# Side-chain substitutions in an antibody Fv directed at a bleomycin resistance protein

The site on this bacterial bleomycin resistance protein poses a mixed chemical problem: exposed prolines, aromatic rings and aliphatic side chains lie among charged residues and open loop backbone. A binder must cover the nonpolar surface without leaving buried polar groups unpaired.

Target sequence: MTKITFNHVIPQFRIFDVDKAKEFYLKFLGFELKWEYRSDEAGPVYMEVSKADFSIHLTENHGDCCPGSSVFIWMNGIDNYYQEISCRDYPFMNPQIEDASWGARLMIVIDPFGNKIMFNESTDK

Starting Fv: VH: QVQLQQSGPELVRPGVSVKISCKGSGYNIRYSNIHWVKQSHAESLEWIGVINSFNDKTNYNQKFKDKATMTVDISSSTAYLELARLTSEDSAIYYCARLSVWVNTLAYWGQGTLVTVSS VL: DIVMTQTPKFLLVSAGDKVTITCKASQSVFLPLTWYQQKPGQSPKLLIYYVFNRHAGVPDRFTGSGYGTDFTFTISTVQAEDLAVYFCQQNFYRPLTFGGGTKVEIK

A model of the two together, with the target as the first chain:
């Protein structure tokens, strides 16, 4: 009998401009474009971007998801990641780290479409 | 609670420099960005620039690049705006402001520092 | 620089009136569009961020709408305490730019 396993979760984010999404996720956040799908040249894009073990699907398809979604993720190396993205010349997102009441150091990034990623590093030892 | 406390009013003569302070509390300034905004009159707000406390990287509005110098002292949790070679056009209220990570816009503002340039 | 054209410059209204303020960007600024309230003698106060979202503690009579270049801020039933100057601001492009402000007075 095969045991039920769930491997990993890929959030879907609604986007409205592919070029602006690529500026944010690839150039600013340092994610890698894994693949991009478009049914025709004028059709909506669906794509996967990833960094380390974290993958996101970005969709122009109406009905896949609502805009303004949010993801909470536990991570390690938040200071290194903050340093990485703070050195980039990205005009509208200015990352900050704050202490969170749930025992984490928190960095929130918000894309041009209102989607949030809440990067959390536990303060537990 | 996040608070930004600015230095008091300045009355100065033309040609002099002034340095405005902005002391922060209730957050870790090391991982923060401090913005400066000029208000010449009730209906005129202008962004001067932003300084990143972690790496001292600055981005100035080109209009203010030869007028303003932003610095930060992490040990005292204080950001500074220096205005050089003051003229009457520099008379204004100057604000420091900080983003909230939750909203990515200027949610926390200092009380303002009035600078008056008179002969 | 992105020019934010805010209209009207001045409104004189009665308590209970609907206030509508518009802000037009010289090019698309997407969603990072903010509305501030500045009461006499005070610092600007964040009301609306990312076009639609009320900041914590902001009453539901304040709403925002729009996308791209055309944005609207509404006070559904204005109250005496809403006497202020209101500003839009885009924070998608540098330099960050503000609208010219709308002074709202209550008669």
């Amino acid at each position: 009998m095969t045991k039920i396993t769930f491997n990993h979760v890929i959030p879907q984010f609604r986007i409205f401009d592919v070029d602006k999404a690529k500026e944010f996720y690839l150039k600013f956040l340092g994610f890698e474009l894994k693949w991009e799908y478009r049914s025709d040249e004028a059709g909506p894009v669906y794509m996967e971007v990833s960094k380390a073990d974290f993958s996101i699907h970005l969709t122009e398809n109406h009905g896949d998801c609502c805009p303004g979604s949010s993801v909470f993720i536990w991570m390690n190396g938040i200071d290194n990641y903050y340093q990485e993205i703070s050195c980039r010349d990205y005009p509208f997102m200015n990352p900050q780290i704050e202490d969170a009441s749930w025992g984490a150091r928190l960095m929130i990034v918000i894309d041009p479409f209102g989607n949030k990623i809440m990067f959390n590093e536990s303060t537990d030892k | 609670q996040v608070q930004l406390q600015q230095s008091g009013p300045e009355l100065v003569r033309p040609g002099v420099s002034v340095k405005i302070s902005c002391k922060g509390s209730g957050y870790n300034i090391r991982y923060s960005n401090i913005h400066w905004v000029k208000q010449s009159h009730a209906e005129s707000l202008e962004w001067i620039g932003v300084i990143n406390s972690f790496n001292d990287k600055t981005n100035y509005n080109q209009k203010f690049k030869d007028k303003a110098t932003m610095t930060v002292d992490i040990s005292s949790s204080t950001a500074y705006l220096e205005l050089a070679r003051l003229t009457s056009e520099d008379s204004a209220i100057y604000y420091c402001a900080r983003l909230s990570v939750w909203v990515n816009t200027l949610a926390y503002w200092g009380q303002g520092t009035l600078v008056t340039v008179s002969s | 620089d992105i020019v934010m054209t805010q209209t009207p410059k001045f409104l004189l209204v009665s308590a209970g009136d609907k206030v509508t303020i518009t802000c037009k960007a010289s090019q698309s600024v997407f969603l990072p569009l903010t509305w501030y309230q500045q009461k006499p003698g005070q610092s600007p106060k964040l009301l609306i961020y990312y076009v639609f979202n009320r900041h914590a503690g902001v009453p539901d009579r304040f709403t925002g709408s729009g996308y791209g270049t055309d944005f609207t801020f509404t006070i559904s039933t204005v109250q005496a305490e809403d006497l202020a100057v209101y500003f839009c601001q885009q924070n998608f492009y540098r330099p960050l730019t503000f609208g010219g402000g709308t002074k709202v007075e209550i008669k």

All structures and binding effects described here are predicted by computation, not measured experimentally. Binder residues carry H: (heavy chain) or L: (light chain), and target residues have no prefix. Numbering is sequential along each chain. Each design is built on and compared with the incumbent, the best design so far.

## 1. L:F30→Y/L:Y93→S/L:L96→Y

In the starting Fv, L:F30 of CDR-L1 rests against D17 and K20. In CDR-L3, L:Y93 grazes K20 and L:L96 has no stable target contact. The predicted effect is positive, and this design becomes the incumbent.

L:Y30 adds a hydrogen bond to D17 and reaches P112 and F113, while L:S93 brushes P91. L:Y96 hydrogen-bonds to the P91 backbone and lies against M93. Tyrosine's combination of ring and hydroxyl plausibly outweighs contacts lost elsewhere, although no substitution is isolated.

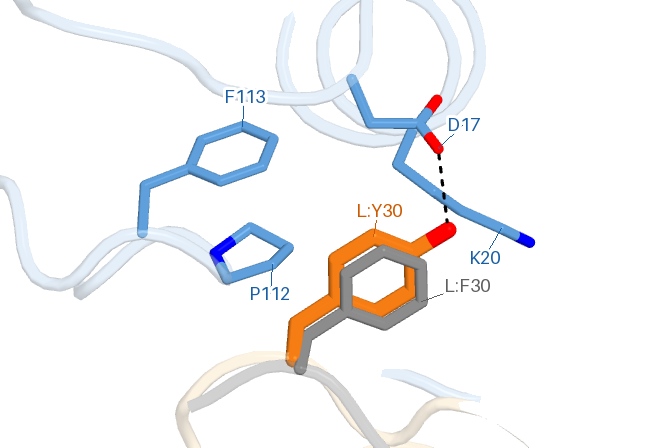
L:F30→Y, with the old side chain gray, the new one orange, and target residues D17, K20, P112 and F113 blue. Dashes in these pictures mark polar contacts in a single prediction; a bond that most other predictions lack is treated as absent in the text.

## 2. H:L99→I/L:L31→M/L:P32→V/L:F92→I

H:L99 of CDR-H3 contacts M93 and Q96. L:L31 meets F113 and the P112 backbone, L:P32 touches P112, and L:F92 spans K20, F92 and P112. The combination is computed to be favorable and is carried forward.

L:M31 adds packing against P112, which L:V32 also touches. L:I92 gives up K20 and H:I99 gives up M93, each keeping its other partners. A better nonpolar fit around P112 may explain the gain.

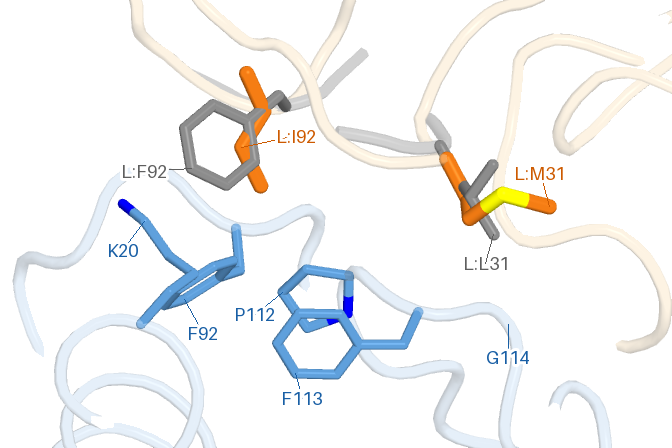
L:F92→I/L:L31→M near K20, F92, P112 and F113.

## 3. H:Y27→W/H:Y31→L/L:Y96→M

In CDR-H1, H:Y27 grazes E98, while H:Y31 hydrogen-bonds to D79 and lies against Y82 and I97. L:Y96 engages P91 and M93. The design underperforms in silico and is dropped.

H:L31 still meets Y82 and I97 but cannot bond to D79, and neither H:W27 nor L:M96 holds a target contact. Losing the hydroxyl-mediated bonds is a likely cost.

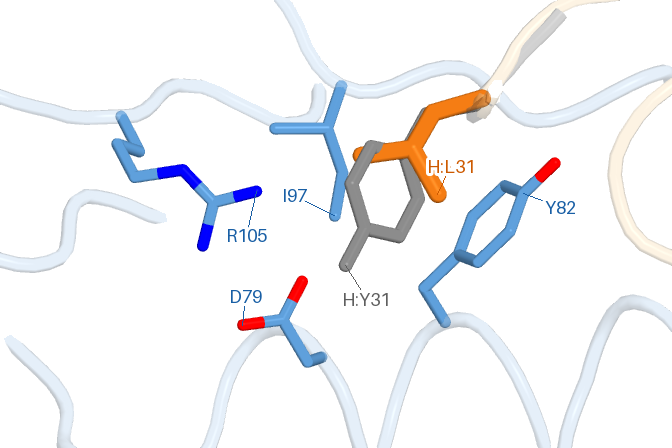
H:Y31→L beside D79, Y82, I97 and R105.

## 4. H:N52→D/H:I99→V/L:R94→K

H:N52 of CDR-H2 hydrogen-bonds to Y82 and S86, and H:I99 contacts Q96. L:R94 forms a salt bridge with D89 and contacts Y90 and P91. The set is predicted to be neutral, so the incumbent stands.

H:D52 retains the Y82 bond, and H:V99 keeps a backbone bond to Q96 while reaching M93. L:K94 loses the salt bridge but gains a backbone bond to P91. These exchanges may roughly cancel.

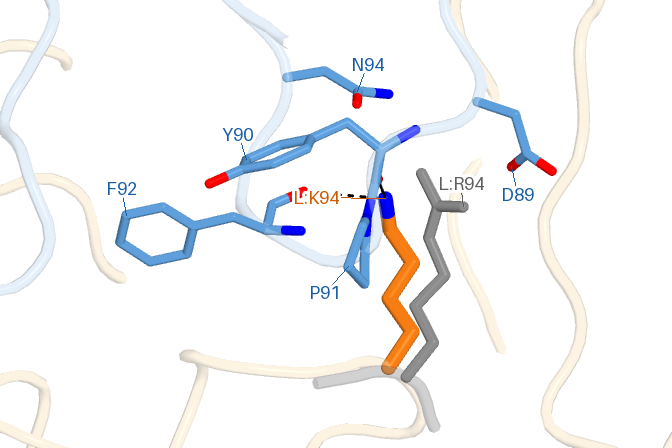
L:R94→K alongside D89, Y90 and P91.

## 5. H:Y27→L/H:F54→W/L:Y30→P

H:Y27 lies at the edge of E98, H:F54 of CDR-H2 sits on the helical residues Y82 and Q83, and L:Y30 covers D17, K20 and P112. The design is strongly disfavored by the calculation and is discarded.

H:L27 has no lasting contact, and H:W54 keeps the same partners. L:P30 trades D17 for F113, while neighboring L:M31 loses its packing against P112. Proline may distort CDR-L1, though these modest contact changes do not fully explain so large a penalty.

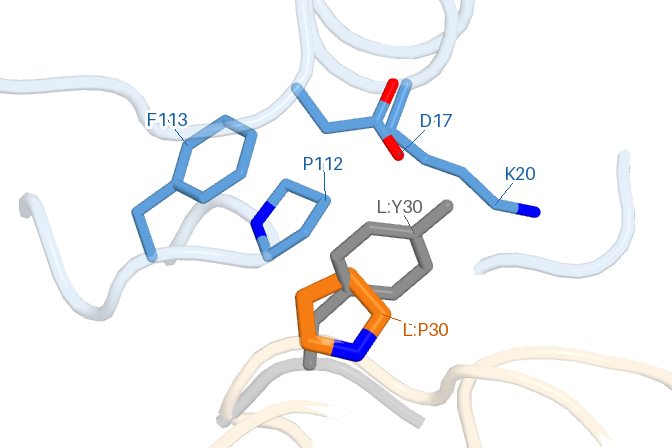
L:Y30→P with D17, K20, P112 and F113.

## 6. H:Y31→E/H:S100→G/L:V32→L

H:Y31 engages D79, Y82 and I97, H:S100 of CDR-H3 skims Q96, and L:V32 rests on P112. The predicted effect is strongly negative, and the incumbent is retained.

The variant cannot be placed reliably on the target, so its contacts are unknown. Repulsion between glutamate and D79, a more flexible CDR-H3 and crowding at P112 are all possible causes.

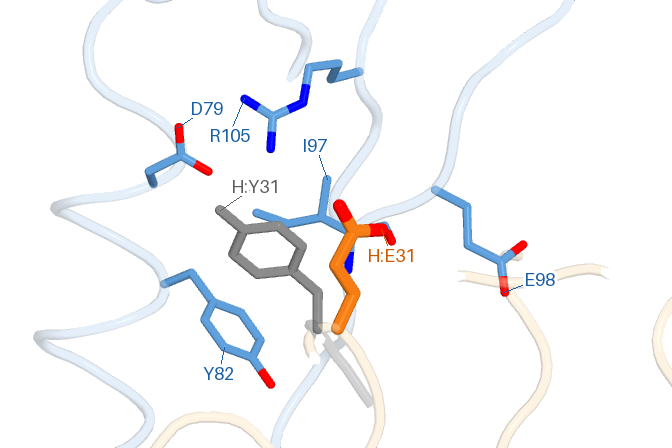
H:Y31→E, overlaid on the incumbent's pose, near D79, Y82, I97 and R105.

## 7. H:Y27→K/H:Y31→D/L:R94→V

H:Y27 has only a marginal contact with E98, whereas H:Y31 bonds to D79 and L:R94 pairs with D89. The substitutions are predicted to be deleterious and are not kept.

H:K27 finds no stable partner, and H:D31 only brushes Y82, Q96 and R105. L:V94 retains P91 alone, and CDR-H2 loses hydrogen bonds too. The shorter side chains at H:31 and L:94 probably leave the target's two aspartates without suitable donors.

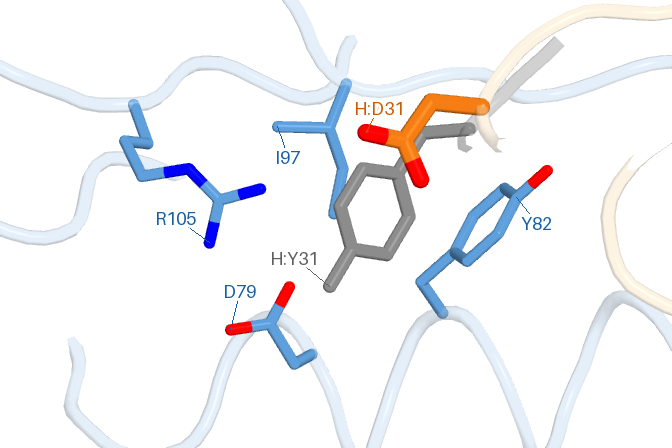
H:Y31→D with D79, Y82, I97 and R105.

## 8. H:N59→K/L:I92→R/L:Y96→I

H:N59 of CDR-H2 hydrogen-bonds to D89, L:I92 lies against F92 and P112, and L:Y96 contacts P91 and M93. This design is computed to be highly unfavorable and is set aside.

H:K59 gains a salt bridge to D89, but L:R92 loses the nonpolar contacts and brings positive charge close to K20. L:I96 disengages from the target. Repulsion and lost packing probably overwhelm the new ion pair.

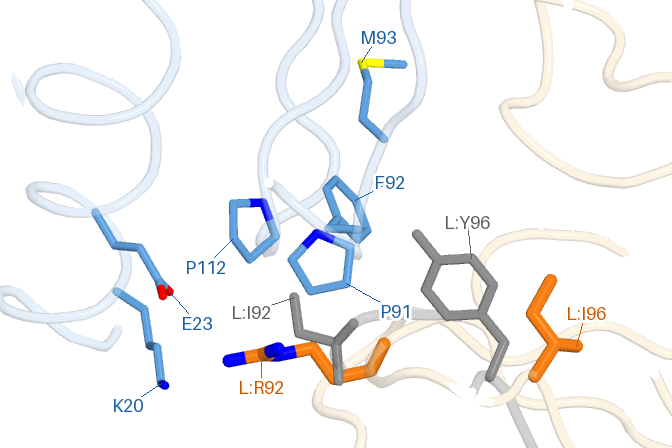
L:I92→R/L:Y96→I near K20, P91, F92, M93 and P112.

## 9. H:Y31→R/H:N33→V/H:F54→Y

H:Y31 bonds to D79, nearby H:N33 lightly touches Y82 and N94–Q96, and H:F54 covers Y82 and Q83. The calculation disfavors the combination, leaving the incumbent in place.

H:R31 forms a salt bridge with D79, H:V33 contacts N94 and Q96, and H:Y54 hydrogen-bonds to Q83. However, H:R31 also approaches R105, and this like-charge pairing may cost more than the added contacts return.

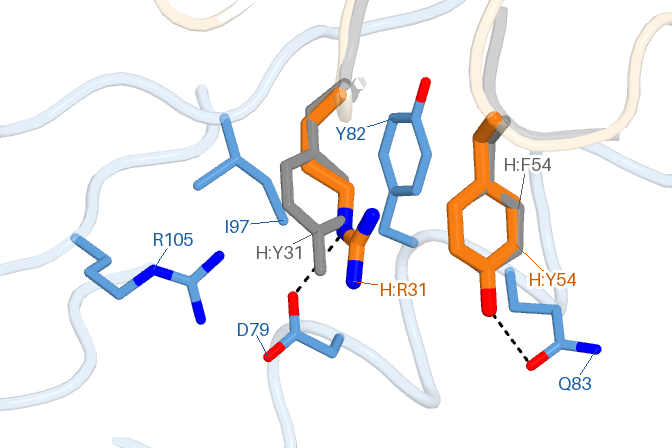
H:Y31→R/H:F54→Y among D79, Y82, Q83 and R105.

## 10. H:Y27→Q/H:N52→D/H:N55→S

H:Y27 skims E98. In CDR-H2, H:N52 bonds to Y82 and S86, and H:N55 grazes S86 and C87. The predicted effect is negative, and none of the changes is adopted.

H:Q27 settles against E98, but H:D52 loses the S86 bond and H:S55 has no steady partner. H:K57 and H:N59 lose bonds to C87 and D89, respectively. A weakened CDR-H2 network may be responsible, although H:N52→D also occurs in the neutral design 4.

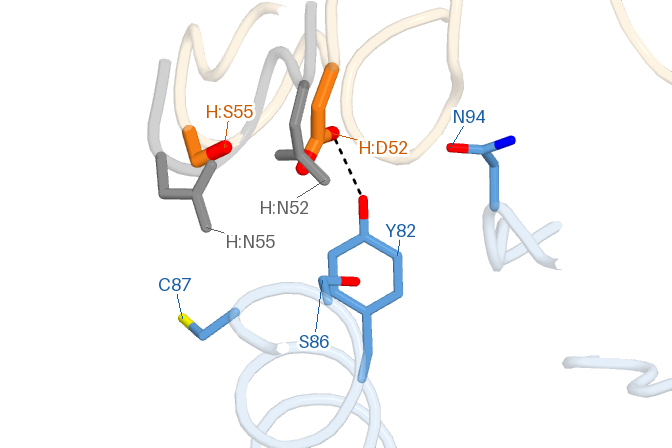
H:N52→D/H:N55→S beside Y82, S86 and C87.

## 11. H:V103→T/H:T105→V/L:N91→S

In CDR-H3, H:V103 brushes I110 and H:T105 makes no persistent target contact. L:N91 of CDR-L3 rests on M93. The design outperforms the incumbent in silico and replaces it.

H:T103, H:V105 and L:S91 repeat the contact pattern of their predecessors, so these contacts do not explain the gain. An effect on loop conformation is conceivable.

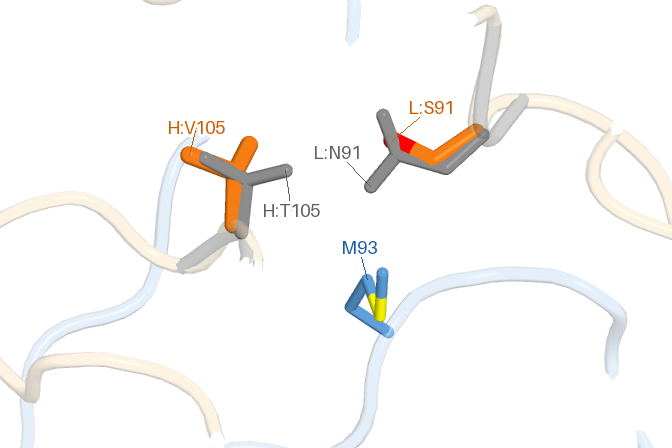
L:N91→S/H:T105→V shown with M93.

## 12. H:S32→Y/H:N33→G/L:I92→L

H:S32 and H:N33 of CDR-H1 make glancing contacts around Y82 and Q96, while L:I92 meets F92 and P112. The set is computed to be unfavorable and is not carried forward.

H:Y32 lies on Q96 and hydrogen-bonds to E98, H:G33 grazes only Q96, and L:L92 keeps both partners. Elsewhere, H:K57 loses a salt bridge with D89. That loss, or the flexibility of glycine, may account for the decline.

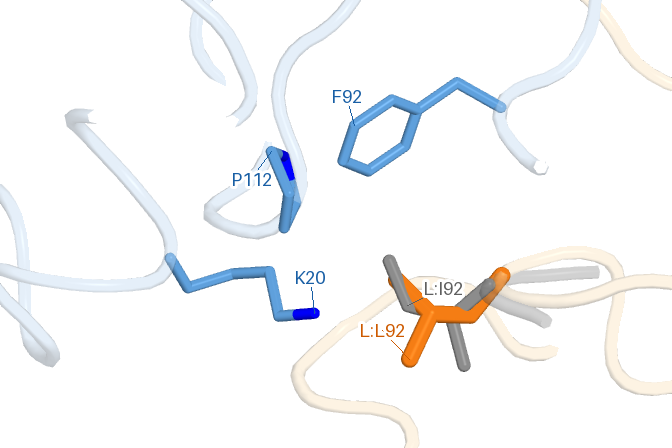
L:I92→L near K20, F92 and P112.

## 13. H:S32→I/H:F54→M/L:S93→M

H:S32 skims Y82 and Q96, H:F54 covers Y82 and Q83, and L:S93 just reaches P91. The predicted effect is neutral, and the incumbent remains.

H:I32 packs against Q96, while H:M54 and L:M93 preserve the earlier contacts. The helix surface thus appears to accept a nonaromatic hydrophobic partner.

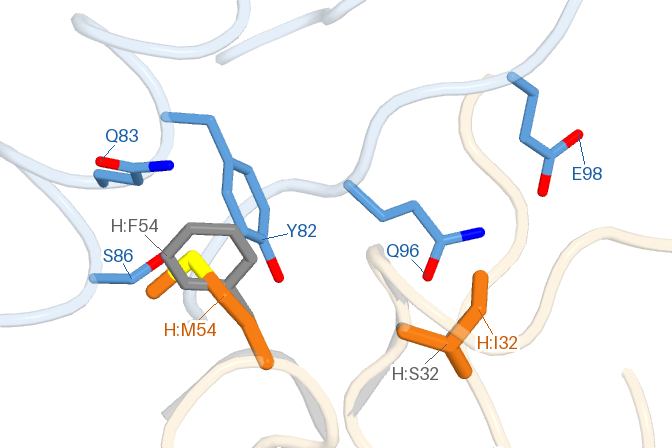
H:F54→M/H:S32→I with Y82, Q83 and Q96.

## 14. H:S32→K/H:N33→D/H:W102→I

H:S32 and H:N33 sit loosely near Y82 and Q96. H:W102 of CDR-H3 covers L106, I108, M118 and the target's own W102. The design is neither favored nor disfavored by the calculation and is not adopted.

H:I102 only grazes I108, I110 and K116. Meanwhile, H:K32 lies along Q96 and E98 and bonds to the I97 backbone, and H:D33 bonds to N94. These gains may offset the lost packing, or the tryptophan may contribute less than its size suggests.

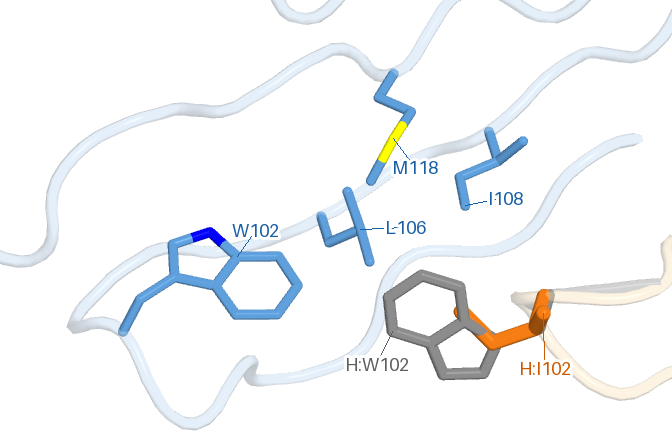
H:W102→I facing target residues W102, L106, I108 and M118.

## The resulting Fv and the preferences of the site

Design 11 is the best overall, combining the substitutions of designs 1, 2 and 11. It greatly outperforms the starting Fv in silico, and its interface is predicted with confidence.

Final Fv: VH: QVQLQQSGPELVRPGVSVKISCKGSGYNIRYSNIHWVKQSHAESLEWIGVINSFNDKTNYNQKFKDKATMTVDISSSTAYLELARLTSEDSAIYYCARISVWTNVLAYWGQGTLVTVSS VL: DIVMTQTPKFLLVSAGDKVTITCKASQSVYMVLTWYQQKPGQSPKLLIYYVFNRHAGVPDRFTGSGYGTDFTFTISTVQAEDLAVYFCQQSISRPYTFGGGTKVEIK

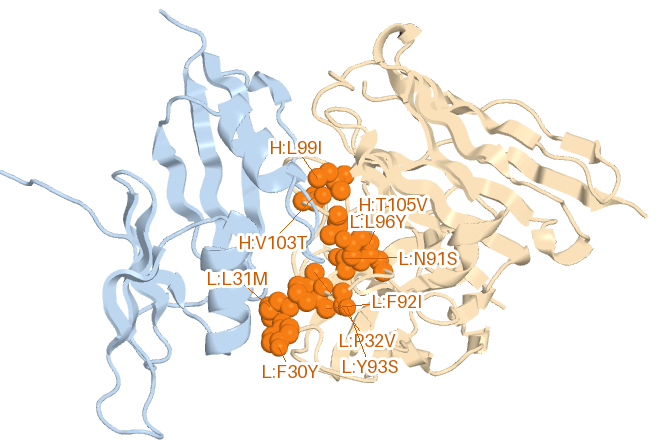
The final complex, with the target pale blue, the binder pale orange and side chains that differ from the start as orange spheres.

Because substitutions always occur in groups, preferences at single positions are inferences. The predictions favor uncharged packing around F92, P112 and F113, supplied by L:Y30, L:M31, L:V32 and L:I92. They favor tyrosine where a hydrogen-bond acceptor adjoins nonpolar surface: H:Y31 at D79, Y82 and I97, and L:Y96 at P91 and M93. Every design that replaces either tyrosine underperforms.

The modelled interface also places basic side chains, H:K57 and L:R94, by the D89 loop, with polar H:N52 and hydrophobic H:F54 at Y82. In CDR-H3, H:R98 pairs with E98, H:I99 follows Q96, and H:V101 and H:W102 cover L106 and I108. Lysine at L:94, methionine at H:54 and isoleucine at H:102 are tolerated in the combinations tried.

The predictions argue against charge of either sign at H:31, which lies near both D79 and R105, and against positive charge at L:92 beside K20. More tentatively, they disfavor proline at L:30, glycine at H:33 or H:100, and replacement of H:Y27.